User: How can a binder hold a site that combines an exposed stretch of backbone, a patch of aromatic side chains and a rim of charges? The target is a bacterial addiction module antidote protein.

Target sequence: MLKTKKFDVINYLKTEKDIEEYLEVALENGDYSFIPVALADIARARKAMTAAARAAGVTRTNLYQSLSEEGHPAFETIAKVANSLGYRLTLVPVSKPAAKRDSGKAAKQQKAKQKVV

Starting minibinder: MEELLRKIRKLVTEELKEKGRYIILPSGFSWIRFGGQGWQILTNEPFTREEAIEGVAQHIMEEITEAIKEILNN

Here is the predicted structure of the unmutated complex.
Amino acid sequence: MLKTKKFDVINYLKTEKDIEEYLEVALENGDYSFIPVALADIARARKAMTAAARAAGVTRTNLYQSLSEEGHPAFETIAKVANSLGYRLTLVPVSKPAAKRDSGKAAKQQKAKQKVV
Amino acid sequence: MEELLRKIRKLVTEELKEKGRYIILPSGFSWIRFGGQGWQILTNEPFTREEAIEGVAQHIMEEITEAIKEILNN
Repeated sequence: MLKTKKFDVINYLKTEKDIEEYLEVALENGDYSFIPVALADIARARKAMTAAARAAGVTRTNLYQSLSEEGHPAFETIAKVANSLGYRLTLVPVSKPAAKRDSGKAAKQQKAKQKVV
Repeated sequence: MEELLRKIRKLVTEELKEKGRYIILPSGFSWIRFGGQGWQILTNEPFTREEAIEGVAQHIMEEITEAIKEILNN
């Protein structure tokens, strides 16, 4: 049985590279409800929750609850928080897989095998 | 008591499967986030999501068991 240790994720968000990696993981999973949670973690790691709440026009307590796993924040709230943290929300077209050619084509799209489903 | 703990463990495991978020950083550091708490997986070998869930479930059950013992002793 695997051993585990409790921790707060912000203890692993020490550098901007750490934060960027965390945000990429949150975006990669397709669980869109996690994105507000990740933004709250980043705001805590940067000690910027008060500034994020001010940017969103709410109290710090309301923002924390709104961005929690049980929260249902308005998109405007999410965008204002992201902007206060130095991010701009954009839409990027989804790339289509390269058409498979029967010969010589080695356009192998990287399918990272997740050992966790 | 043991039947109760077994039923609680089954519920905890089901909640982890449904609501737990498995996170792996590019650095290889991995944990499960569940209920606002992170549980780091302490191994340097490959493991499955199910193995990680069982490890976290065991940790939670140890805490639940201790809490029940404290209540029953008061």

Model: It has to supply hydrogen bonds, nonpolar surface and opposite charges together. The starting binder lays its third strand and the next loop along target K3 to F7, while its first two strands face the target's helices. Every structure here, like every gain, loss or lack of change, is computed rather than measured.

User: What does F29Y/L42A do to the starting design?

Model: It is predicted to be harmful, so the start remains the running best. In the binder's second strand, F29 touches target F7 and Y12, whereas tyrosine keeps only Y12. Alanine at loop position 42 retains the backbone hydrogen bond to target K3 but no longer reaches T4 or K5. Either loss could be responsible.

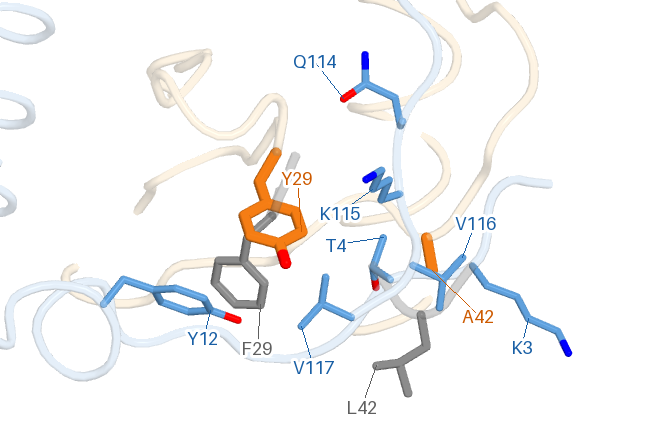
F29Y/L42A near target K3, T4 and Y12, with old side chains gray, new ones orange and target residues blue. In every panel, a dashed line is a polar contact in that particular model; some don't hold up in repeat predictions, and the text doesn't count them.

User: And W31L/G55F?

Model: This mutant is predicted to be severely damaging and is dropped. Binder W31, in the second strand, covers target F7, V9 and Y22, while G55 in the second helix skims target M1, L2 and T4. The mutant cannot be placed reliably, so lost aromatic surface and crowding by phenylalanine are only possible explanations.

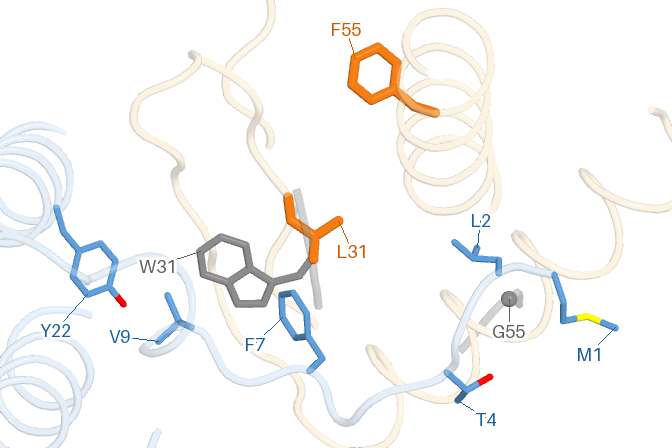
W31L/G55F with target M1, L2, T4, F7, V9 and Y22.

User: What about L25M, in the first strand?

Model: It is predicted to strengthen binding and becomes the running best. Leucine lies against target E21 and Y22; methionine keeps both and adds Y12. Its longer, flexible chain probably follows this surface more closely.

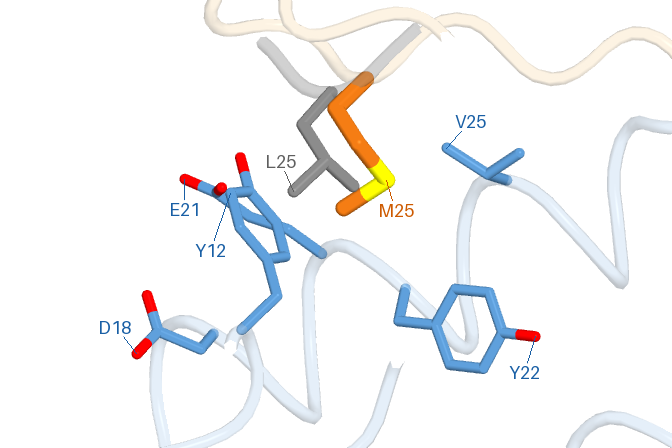
L25M among target Y12, E21, Y22 and V25.

User: How does Y22L fare in the same strand?

Model: The edit is predicted to be highly advantageous and is carried forward. Local contacts hardly explain it: the tyrosine has no stable partner in the running best, and leucine only grazes target Q114. Elsewhere, binder I24 gains target Q110, M25 gains V25, and P26 trades contact with E21 for a backbone hydrogen bond to Q109. The benefit may be indirect.

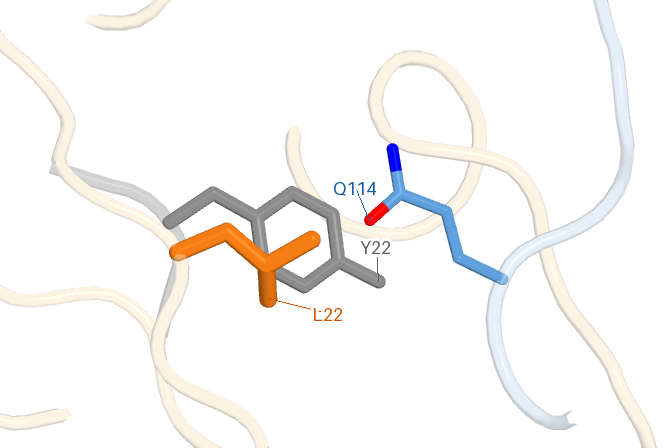
Binder edit Y22L beside target Q114.

User: What happens with E45Q/H59W?

Model: The pair is predicted to be harmless, without displacing the running best. Binder loop position 45 loses a marginal contact with target K113. In the second helix, tryptophan stays against target K6 but gives up histidine's hydrogen bonding to T4 and contact with K5. A new hydrogen bond from binder Q37 to target K6 may help compensate.

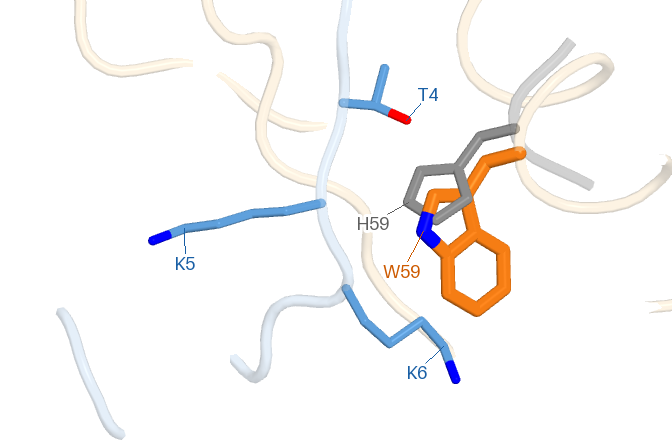
H59W beside target T4, K5 and K6.

User: And M25R?

Model: Binding is predicted to weaken sharply, so methionine stays. Arginine forms a salt bridge with target E21 but abandons Y12, Y22 and V25. The charge pair apparently cannot repay the lost nonpolar contact.

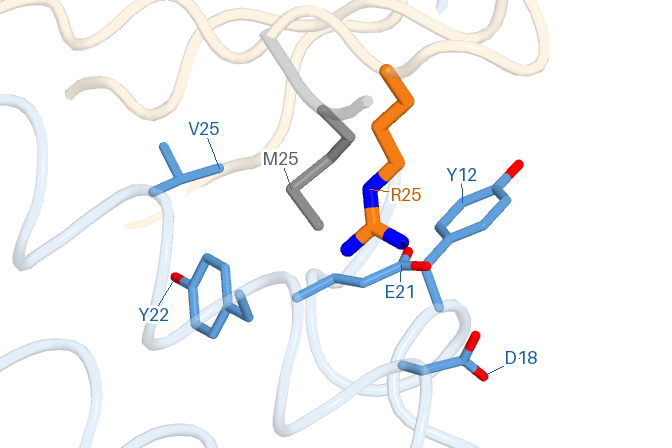
M25R with target Y12, D18, E21, Y22 and V25.

User: What does G38V/W39Y do in the third strand?

Model: It is predicted to be helpful, and both edits join the running best. Valine preserves glycine's backbone hydrogen bond with target F7 and adds side-chain contact with F7 and V9. Tyrosine keeps tryptophan's contact with target K6 but loses T4. Valine suits strands and plausibly drives the gain, though neither edit is tested alone.

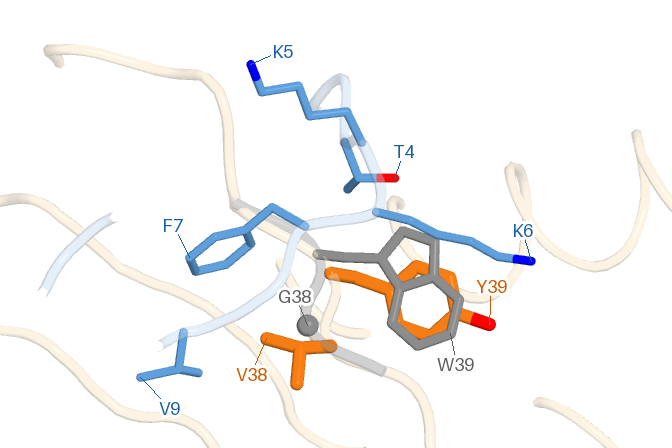
G38V/W39Y along target T4, K5, K6, F7 and V9.

User: What if M25L is made now?

Model: That is predicted to weaken binding, and it is not kept. Here leucine reaches target Y12, Y22 and V25 but misses E21, and binder W31 loses target Y12. In both backgrounds, methionine seems to span more of the patch.

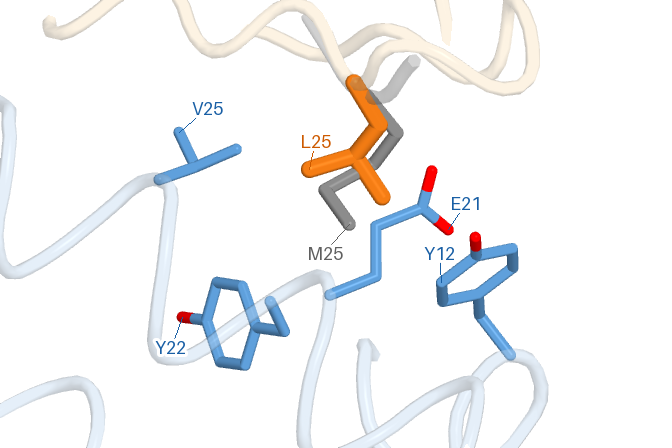
M25L against target Y12, E21, Y22 and V25.

User: How about R33K/I41P?

Model: This mutant is predicted to be damaging and is set aside. In the second strand, lysine still touches target V37 and E69 but lacks arginine's salt bridges to D41 and E69, suggesting that charge alone is insufficient. Proline keeps isoleucine's contact with target L2, yet it may strain the third strand.

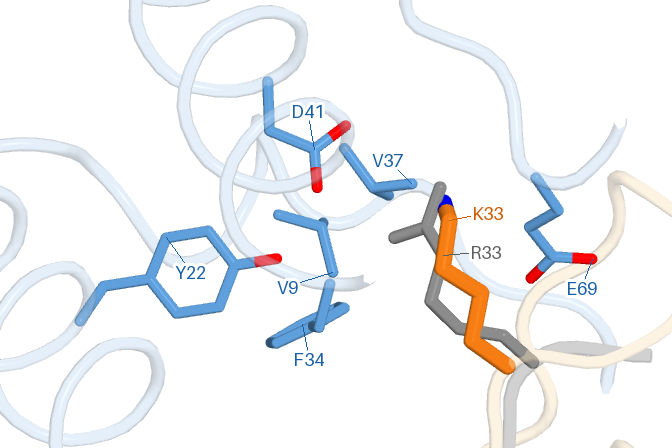
R33K near target V37, D41 and E69.

User: And R21M, in the first strand?

Model: It is predicted to be tolerated, leaving the running best unchanged. Arginine's salt bridge to target D31 and hydrogen bond to S33 give way to methionine resting against S33, F34, V37 and E69. Binder R33 also loses its bridge to target E69. Broader packing may offset these polar losses.

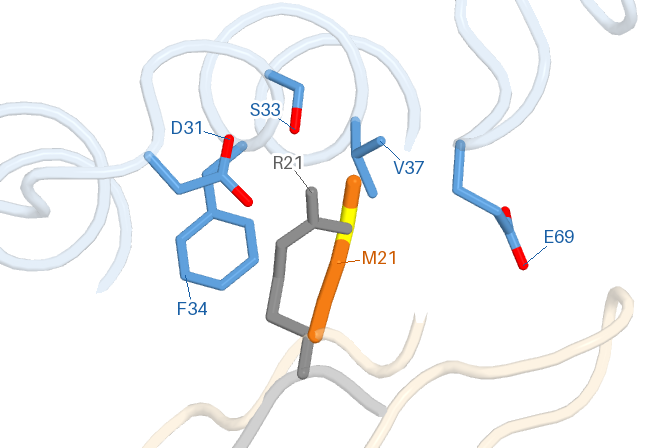
R21M among target D31, S33, F34, V37 and E69.

User: What comes of the loop edits S27R/L42P?

Model: Together they are predicted to be very harmful, and neither is retained. Arginine exchanges serine's hydrogen bond to target Y12 for salt bridges with D18 and E21, but sits near the positive K17. Proline, having no amide hydrogen, loses leucine's backbone bond to target K3, and contact with T4 and K5 also goes. Both edits could contribute.

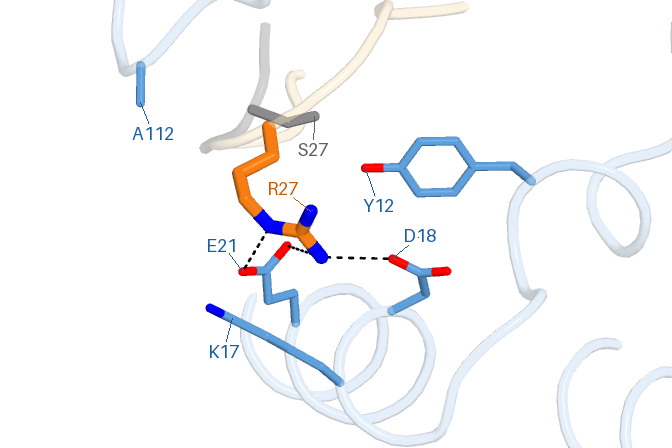
S27R near target Y12, K17, D18 and E21, with the old binder laid onto the new pose.

User: And S27N by itself?

Model: Its predicted effect is neutral, so serine remains. Asparagine also hydrogen-bonds to target Y12, suggesting that either small polar side chain serves.

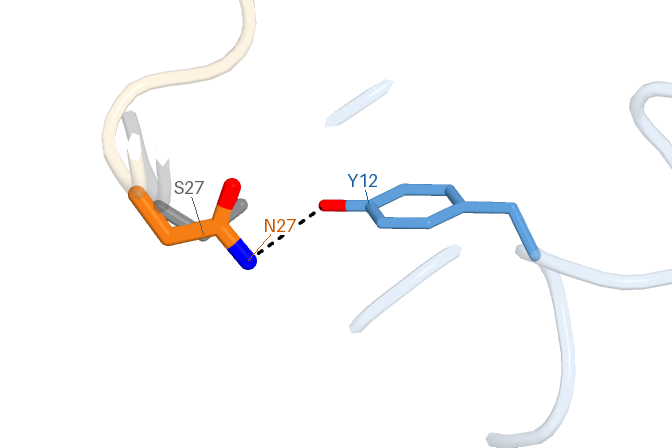
S27N beside target Y12.

User: What about Y39Q/Q58G?

Model: Weaker binding is predicted, and the running best stands. Glutamine at 39 leaves target K6 to touch K5 and hydrogen-bond with T4, while binder H59 loses those same interactions. Glycine at 58 gives up most contact with target M1 and may loosen the second helix. Their shares cannot be separated.

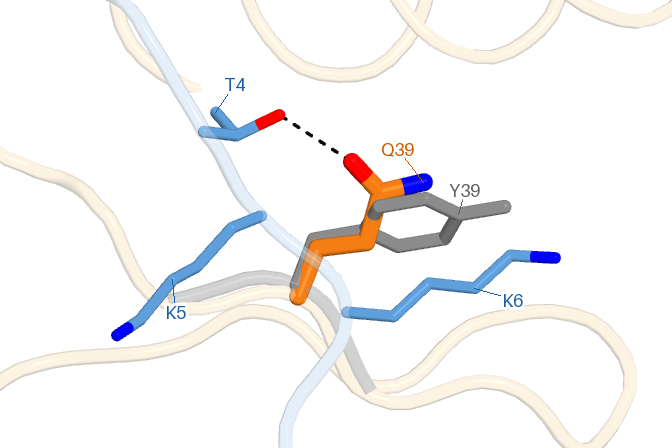
Y39Q with target T4, K5 and K6.

User: How does M25L/E63K compare?

Model: It is predicted to be strongly damaging and is discarded. Leucine again misses target E21, while the charge reversal in the second helix removes a salt bridge to target K6. Since M25L alone costs less, E63K probably adds harm of its own.

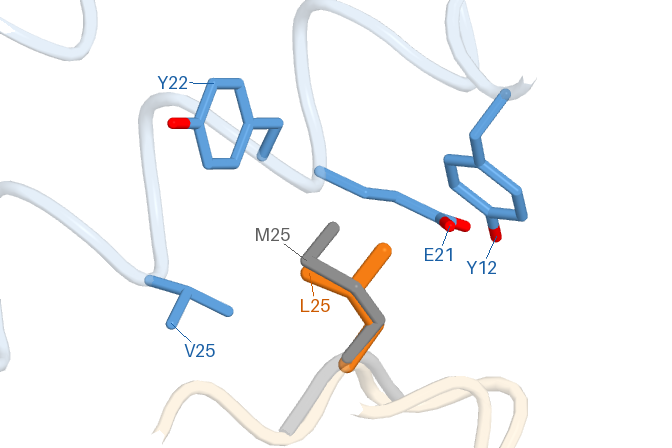
M25L with target Y12, E21, Y22 and V25, the old binder laid onto the new pose.

User: What does R9L do in the first helix?

Model: It is predicted to be harmless but is not adopted. Arginine only brushes target M1, and leucine finds no lasting partner, so little changes at the interface.

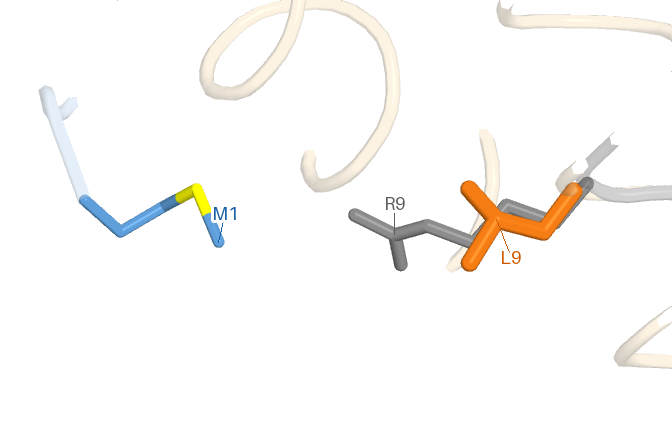
R9L near target M1.

User: And M25I/V38W?

Model: The pair is predicted to weaken binding greatly and is rejected. Isoleucine keeps target E21 and V25 but loses Y12 and Y22. Tryptophan preserves valine's contacts with target F7 and V9, though its bulk may disturb neighbors: binder F29 loses target F7, and R33 its bridge to D41. Neither edit is isolated.

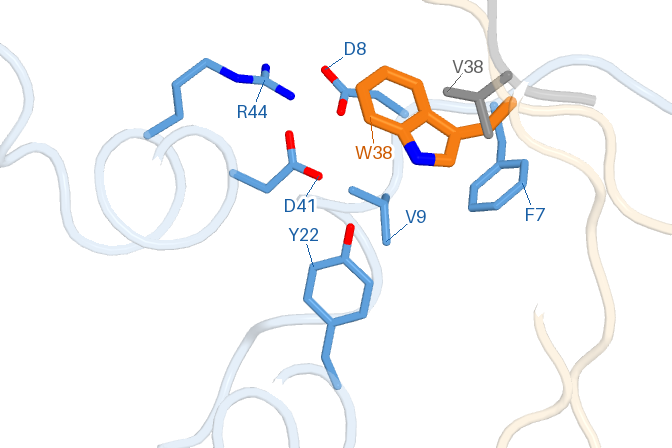
V38W near target F7, V9, Y22 and D41.

User: Which design is best overall?

Model: The one carrying Y22L/L25M/G38V/W39Y, which is predicted to bind far better than the start, with a confidently modelled interface.

Its sequence: MEELLRKIRKLVTEELKEKGRLIIMPSGFSWIRFGGQVYQILTNEPFTREEAIEGVAQHIMEEITEAIKEILNN

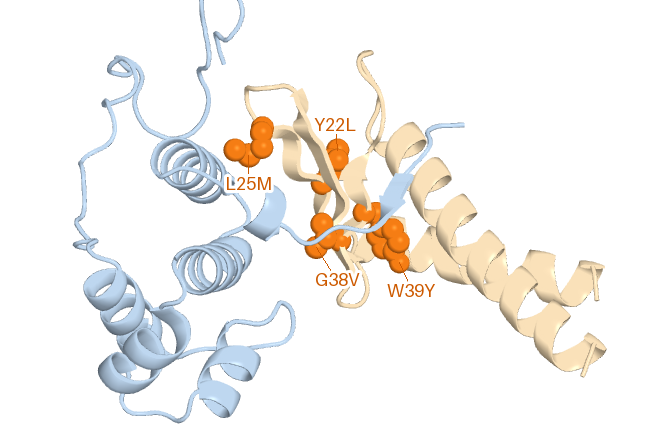
The whole final complex, target pale blue and binder pale orange, with side chains that differ from the start as orange spheres.

User: What does this target want from a binder?

Model: The predictions favor backbone pairing from binder positions 38, 40 and 42 to target F7, K5 and K3, with valine at 38, tyrosine at 39 and leucine at 42. They favor aromatic binder residues F29 and W31 over target F7 and Y12, and flexible methionine at 25 across target Y12, E21, Y22 and V25. At the rim, binder R33 meets target D41 and E69, and binder E63 meets target K6. Leucine at binder 22 is favored for unclear reasons, while positions 9, 21 and 27 allow some variation.

The clearest thing to avoid is arginine or leucine at binder 25. Paired edits also argue, less directly, against proline at 41 or 42, shrinking W31, great bulk at 38 and a positive charge at 63.